Researcher: The target is a bacterial chorismate mutase: MAVRAIRGATQLDVDEREHLFARTRELVAEVLAQNEVDTEALISVVFTCTPDLTSDFPAAAAREMGLGDVPLLCAVEIAVPHALPRVVRLMAHADLDVPRGAVRHVYLHGATALRRDLAQ

The starting nanobody, numbered sequentially along its chain, is: EVQLVESGGGLVQPGGSLRLSCAASGFYFAIFYMSWVRQAPGKGLEWIGRISARGITYYNPSLKSLVTISRDNSKNTLYLQMNSLRAEDTATYYCARGASHSARTPEDEIAALRYWGQGTTVTVSS

Folding the sequences together gives this model.
Amino acid sequence: MAVRAIRGATQLDVDEREHLFARTRELVAEVLAQNEVDTEALISVVFTCTPDLTSDFPAAAAREMGLGDVPLLCAVEIAVPHALPRVVRLMAHADLDVPRGAVRHVYLHGATALRRDLAQ
Amino acid sequence: EVQLVESGGGLVQPGGSLRLSCAASGFYFAIFYMSWVRQAPGKGLEWIGRISARGITYYNPSLKSLVTISRDNSKNTLYLQMNSLRAEDTATYYCARGASHSARTPEDEIAALRYWGQGTTVTVSS
């Protein structure tokens, strides 16, 4: 077992609470599934939102999923003018039994454009 | 509120088969590992096995040939199939949310479990 960091990102179509929650749940579920993460092995999740997203906290969606015992943090992404809009990112830390290179980073919807920068 | 409700227990004859169910609510079932544990009368807890969110199973080696754990994430339900039942399989069977990712022993697997159902009783008798 070793501590591994997992990146994730998704894009919203619109800044509305229910849509934010649906896309956040999808992202969290896919991160955990692709990496076979036992939720008891999940150490923390930091979410960021691009500045154009203000409808609610992605962490609230994760708490509704049952991850309330996991330390969760939400922050605003730096406001770079040419960055993709309406992006929710996460960085998860978990105890995994895989090498760093075997970690599966997850990019969904329009956020797949960010995957090339993080390709291994 | 996390709720886990086991069902399907009862009286079964030796050599018989039984499928137990565990209905889950109050959390997003599809992302959690789930476990089965049993307790025979007058005995301690015995870990049966666990199943990952995607359905990968790990079993107590002493029970591996006798049990099959499965799940249906669309129904928020965990299952335990038991075959070729013997009198010593008489126990209360519990489902639990979670698993130990670092367990070395069956005791470690059980110690990691925080959310338990109330159990369903299986009696194997002629």
């Amino acid at each position: 077992m070793a501590v591994r960091a997992i990146r994730g990102a998704t894009q919203l179509d619109v800044d509305e609470r229910e849509h934010l929650f649906a896309r956040t749940r999808e992202l969290v579920a896919e991160v955990l599934a692709q990496n076979e993460v036992d939720t008891e092995a999940l150490i923390s999740v930091v979410f960021t939102c691009t500045p154009d997203l203000t409808s609610d906290f992605p962490a609230a969606a994760a708490r509704e999923m049952g991850l309330g015992d996991v330390p969760l943090l939400c922050a605003v992404e730096i406001a770079v003018p040419h960055a993709l809009p309406r992006v929710v990112r996460l960085m998860a830390h978990a105890d995994l039994d895989v090498p760093r290179g075997a970690v599966r980073h997850v990019y969904l919807h329009g956020a797949t454009a960010l995957r090339r920068d993080l390709a291994q | 509120e996390v709720q886990l409700v086991e069902s399907g227990g009862g009286l079964v004859q030796p050599g018989g088969s039984l499928r137990l169910s565990c209905a889950a609510s109050g959390f997003y079932f599809a992302i959690f590992y789930m476990s089965w544990v049993r307790q025979a009368p007058g005995k301690g807890l015995e870990w049966i096995g666990r199943i990952s969110a995607r359905g990968i199973t790990y079993y107590n080696p002493s029970l591996k040939s006798l049990v099959t754990i499965s799940r249906d994430n669309s129904k928020n339900t965990l299952y335990l199939q038991m075959n070729s039942l013997r009198a010593e399989d008489t126990a209360t069977y519990y489902c639990a949310r979670g698993a130990s990712h670092s367990a070395r022993t069956p005791e470690d697997e059980i110690a990691a479990l925080r959310y338990w159902g109330q159990g369903t009783t299986v009696t194997v008798s002629s």

What site does it cover?

Modeller: A hydrophobic patch beside acidic loops. Binder Y28, I31 and F32 in CDR1 cover target A29, L32, T39 and M65 through L67. Binder Y33, R54, H101 and R114 meet target D38, E36, D95 and D69, respectively. All structures and binding outcomes here are computed predictions, not measurements.

Researcher: Will the target be bound less tightly after R54Y and R97H?

Modeller: Yes, far less tightly, by prediction. Binder R54 lies against target A33 and E36, while binder R97 grazes target G66. Removing two arginines near an acidic surface may hurt, but the variant has no reliable pose to inspect.

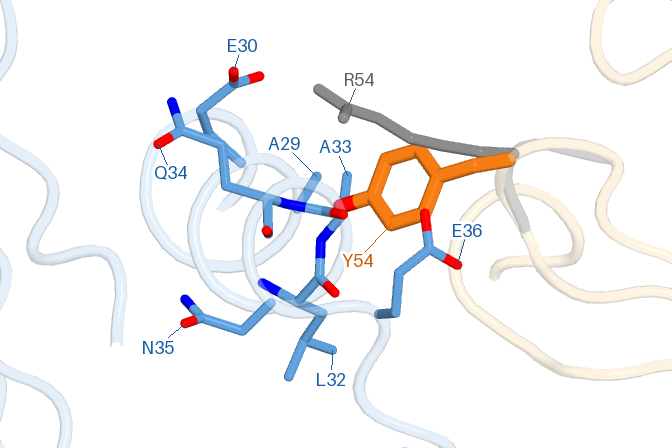
R54Y overlaid on the earlier pose, with the old side chain gray, the new orange, and target residues including A33 and E36 blue. These views use one predicted model apiece and draw its polar contacts as dashes; the description keeps to bonds found in a majority of the models.

Researcher: Is complex formation favoured or disfavoured by Y28L, H101Y and S102Y?

Modeller: Strongly disfavoured in the model. Binder Y28 ordinarily contacts target M65, and binder H101 hydrogen-bonds to target D95. The variant cannot be placed with confidence, so the cause is unresolved.

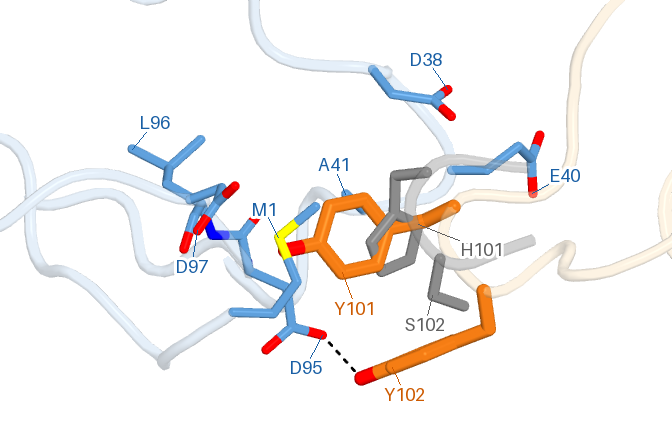
H101Y and S102Y near target E40, A41 and D95.

Researcher: Does a variant with H101S and S102R gain or lose affinity?

Modeller: It gains predicted affinity and becomes the working design. Binder S101 trades histidine's contacts for hydrogen bonds to target D38. Binder R102, at a previously idle position, touches target M1 and forms a salt bridge with D95. Each acid now has a partner, which may explain the joint gain.

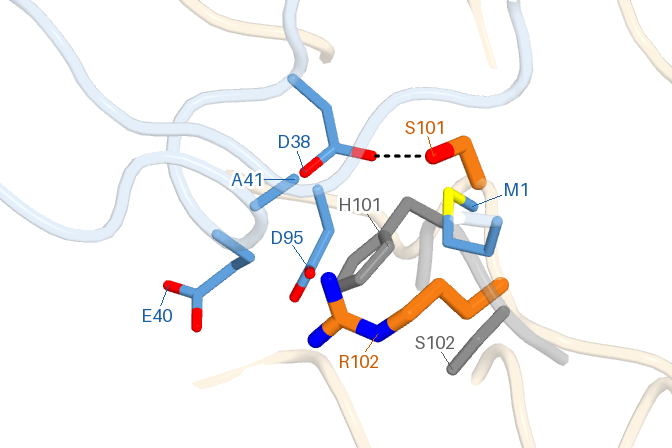
H101S and S102R near target M1, D38 and D95.

Researcher: Would Y28F and F32R make binding worse or better?

Modeller: Much worse, the prediction says. Binder F32 rests on target T39, G66 and L67, where an arginine's charge is probably unwelcome. However, the new pose is uncertain, and binder Y28 also loses its hydroxyl.

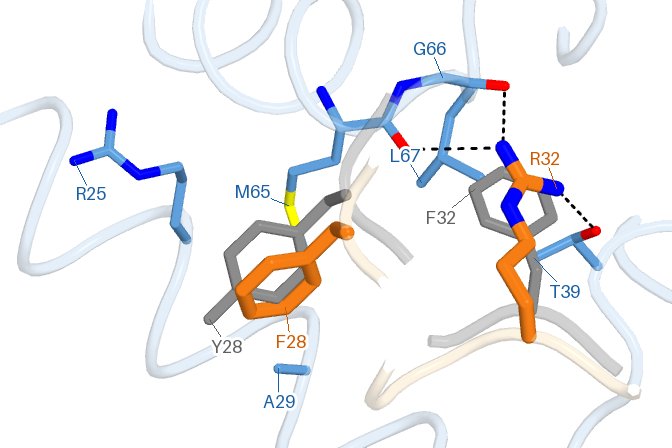
F32R and Y28F near target T39, M65 and L67.

Researcher: Is F32Y with S101T an upgrade?

Modeller: No, a predicted downgrade. Binder Y32 adds hydrogen bonds to the backbone of target M65 and G66, but binder T101 loses serine's bonds to target D38. The bonds from binder Y28 to target M65 and binder Y115 to target D69 also disappear, so the losses seem to outweigh the additions.

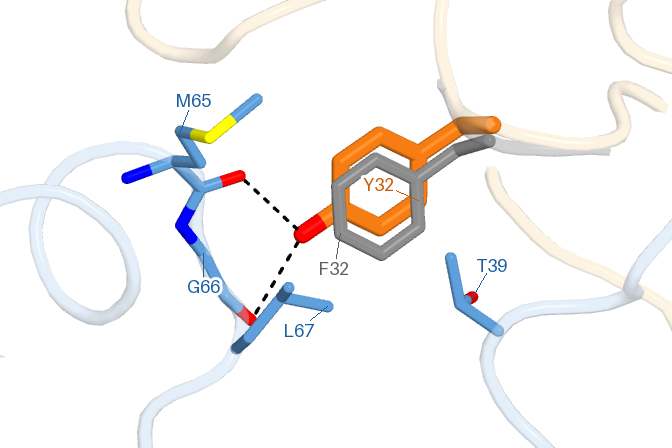
F32Y near target T39, M65 and G66.

Researcher: Will I31L loosen the hold on the target?

Modeller: Yes, modelled binding is far weaker. Binder I31 nestles among target A29, L32, M65 and L67, whereas leucine yields no trustworthy pose. Both are hydrophobic and alike in size, suggesting that branching matters here.

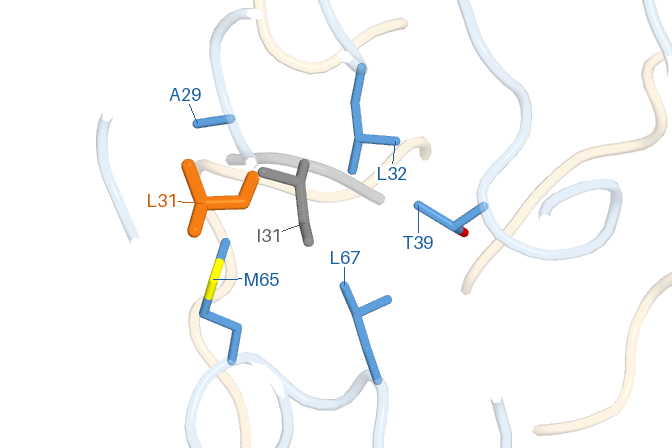
I31L among target A29, L32, M65 and L67.

Researcher: Do F32M and S101L favour or disfavour the complex?

Modeller: They are predicted to disfavour it heavily. The binder gives up the ring against target T39 and the hydroxyl facing target D38. Either could matter, and no dependable pose distinguishes them.

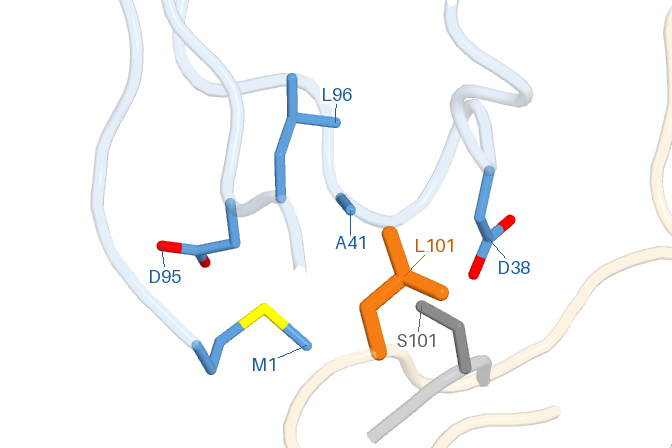
S101L near target M1, D38 and A41.

Researcher: Is affinity gained or lost with F27W and S100R?

Modeller: Predicted affinity is lost. Binder position 27 skims target E64 and M65 before and after, as binder position 100 skims target D38. These faint contacts do not explain the decline.

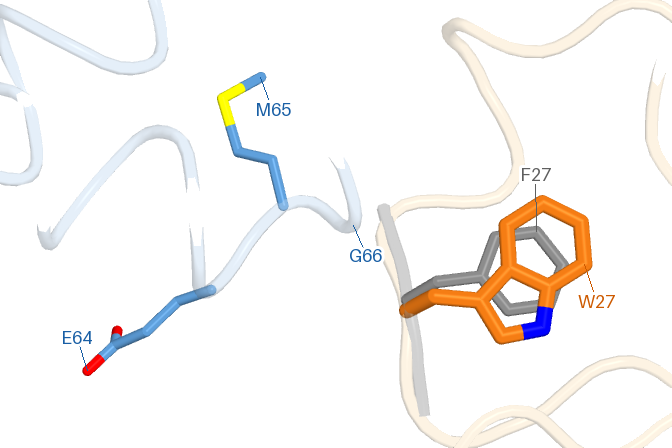
F27W near target E64, M65 and G66.

Researcher: Would Y115H make a worse binder or a better one?

Modeller: Neither, by prediction, so tyrosine stays. Its hydrogen bond to target D69 vanishes with histidine, suggesting that bond contributes little.

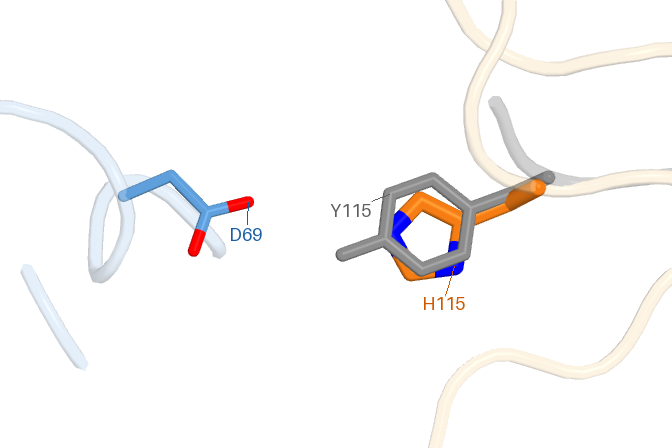
Y115H near target D69.

Researcher: Is A53L an upgrade over the working design?

Modeller: Yes, a large predicted upgrade, and it is carried forward. Binder A53 in CDR2 has no stable contact, whereas leucine reaches L32 and A33 on the target helix and bonds through its backbone to target E36. Binder S52 also gains a hydrogen bond to that glutamate. Covering hydrophobic surface probably helps seat the loop.

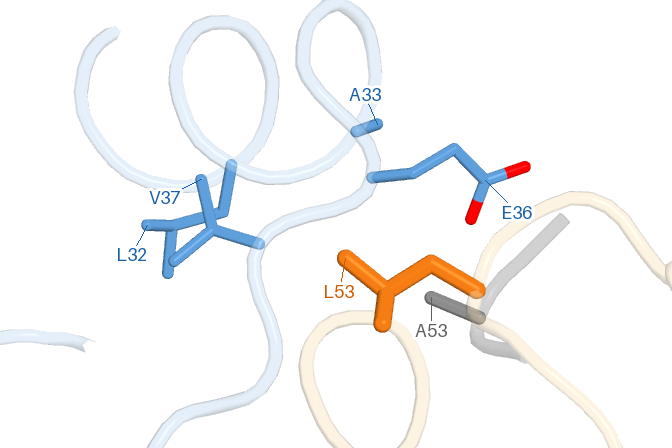
A53L near target L32, A33 and E36.

Researcher: Will the target be held less tightly after F27W alone?

Modeller: Yes, less tightly in the model. Tryptophan only brushes target M65, and binder L53 loses its backbone bond to target E36. The larger ring may disturb the fit indirectly.

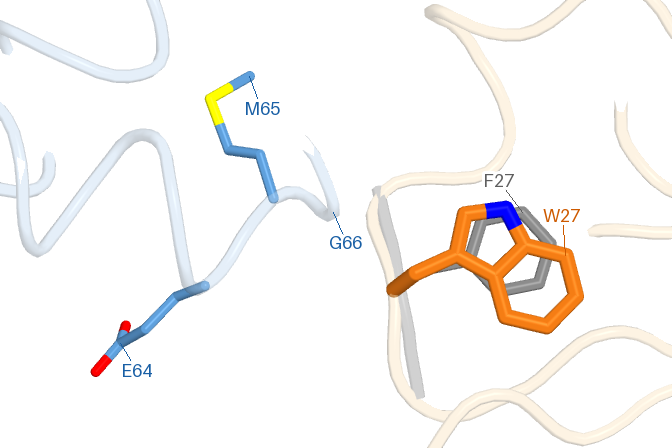
F27W beside target E64, M65 and G66.

Researcher: Is complex formation favoured by L53I and R102L?

Modeller: It is predicted to be about unaffected, and neither is kept. Binder I53 preserves leucine's contacts. Binder L102 exchanges the salt bridge with target D95 for contact with M1, while binder R54 adds a backbone bond to target E36. The bridge appears dispensable in this combination.

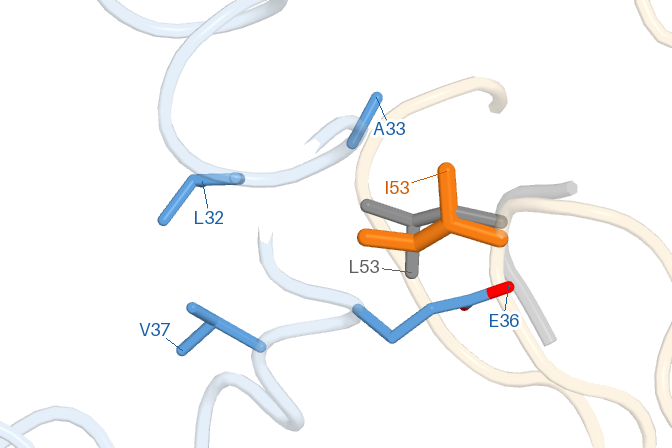
L53I near target L32, A33 and E36.

Researcher: Does the variant with Y33R, R54S and R102K gain or lose affinity?

Modeller: It loses a great deal of computed affinity. Binder R33 keeps tyrosine's contacts, but S54 lets go of target A33 and E36, and binder K102 makes no bridge to target D95. Binder L53 and S101 also lose hydrogen bonding. No single replacement can be blamed.

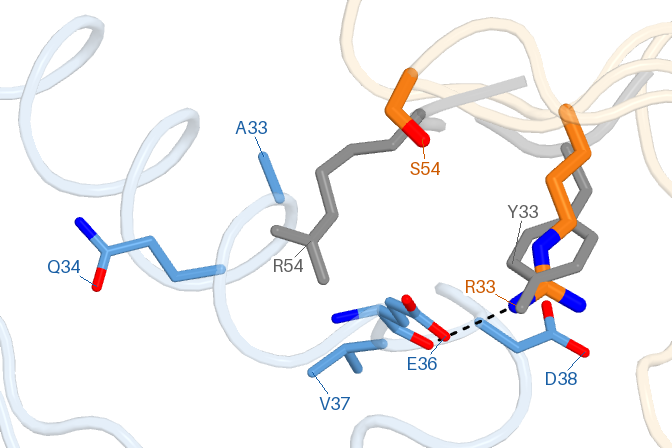
Y33R and R54S near target A33, E36 and D38.

Researcher: Would Y33T and S52D worsen or improve binding?

Modeller: They are expected to worsen it greatly. Binder T33 loses tyrosine's bond to the target E36 backbone and scarcely reaches D38. Binder D52 loses serine's bond to target E36, plausibly because the two acids repel.

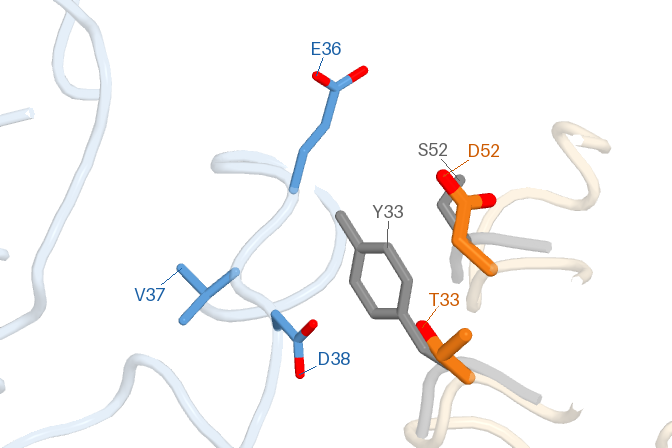
Y33T and S52D near target E36, V37 and D38.

Researcher: Are A30V, Y33W and S100N an upgrade?

Modeller: No, a sideways move in the prediction, and not retained. Binder W33 stays against target D38 and shifts its hydrogen bond from the backbone of target E36 to that of V37, so a larger ring seems to fit. Binder positions 30 and 100 still make little or no contact.

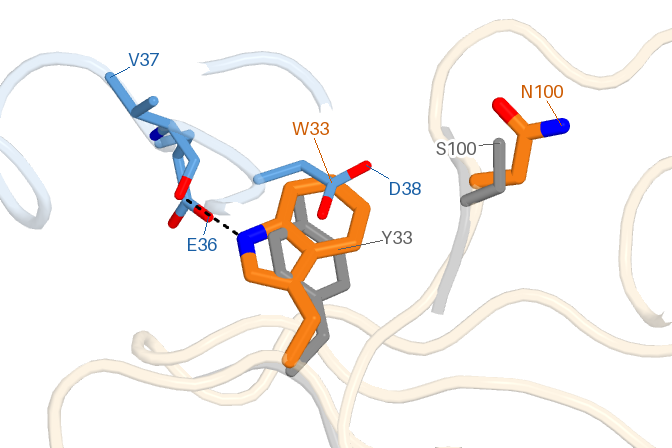
Y33W and S100N near target E36, V37 and D38.

Researcher: Will binding be less tight after F32Y, Y33W and T105S?

Modeller: Yes, it is predicted to weaken. Binder W33 again bonds to target V37, and binder position 105 stays out of contact. As in the earlier F32Y variant, tyrosine bonds to target M65 and G66 while binder Y28 loses its backbone bond. That suggests competition for the target backbone, though neither variant isolates F32Y.

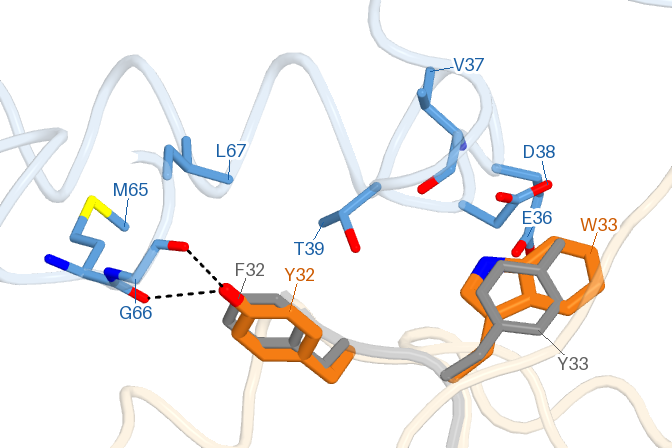
F32Y and Y33W near target V37, D38, M65 and G66.

Researcher: Does I56V favour or disfavour the complex?

Modeller: Neither, in the model, so isoleucine stays. Both side chains merely graze target E36. Binder L53 loses its backbone bond to that residue, apparently at little cost.

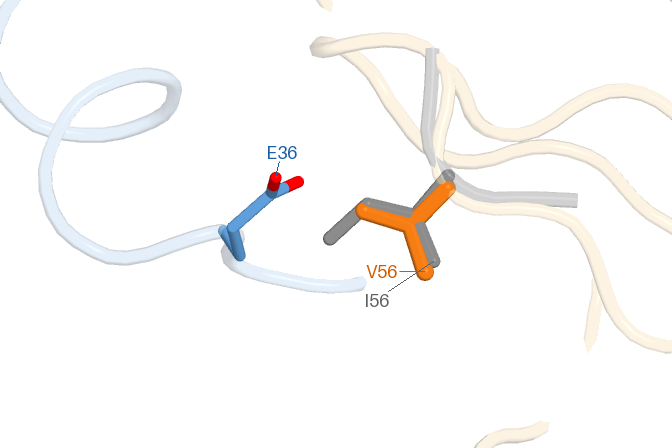
I56V near target E36.

Researcher: Do Y33F, G55S and Y58K raise or lower affinity?

Modeller: They raise predicted affinity and join the working design. Binder F33 gives up tyrosine's hydrogen bond but lies along target E36, V37 and D38, and binder R54 gains a backbone bond to target E36. Binder positions 55 and 58 make no lasting contact, yet could act through loop shape or charge, so the credit belongs to the group.

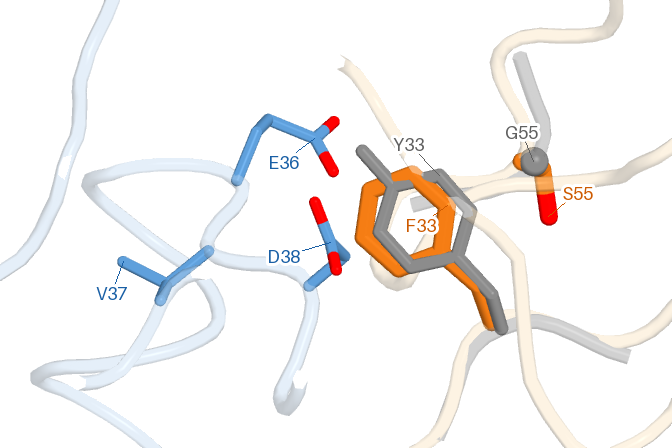
Y33F and G55S near target E36, V37 and D38.

Researcher: Which design is best overall?

Modeller: The one carrying Y33F, A53L, G55S, Y58K, H101S and S102R, predicted to bind far better than the start: EVQLVESGGGLVQPGGSLRLSCAASGFYFAIFFMSWVRQAPGKGLEWIGRISLRSITKYNPSLKSLVTISRDNSKNTLYLQMNSLRAEDTATYYCARGASSRARTPEDEIAALRYWGQGTTVTVSS

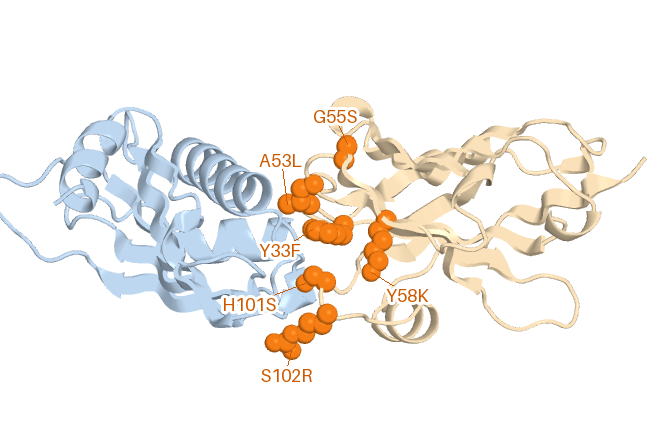
The final complex, with the target pale blue, the binder pale orange and side chains that differ from the start as orange spheres.

Researcher: What does this target want from a binder?

Modeller: The predictions favour closely fitted hydrophobic groups bordered by partners for the target's acids. In CDR1, that means keeping Y28 against target M65, isoleucine at 31, phenylalanine at 32 and an aromatic ring at 33. In CDR2, they favour leucine or isoleucine at 53 against target L32 and A33, with binder S52 and R54 engaging target E36. In CDR3, they favour serine at 101 for target D38 and arginine at 102 for target D95, though leucine at 102 is tolerated alongside L53I.

They argue directly against I31L and F27W. Less certainly, because the replacements come in groups, they discourage replacing binder F32 or R54, putting an acid at 52, or placing anything bulkier than serine at 101.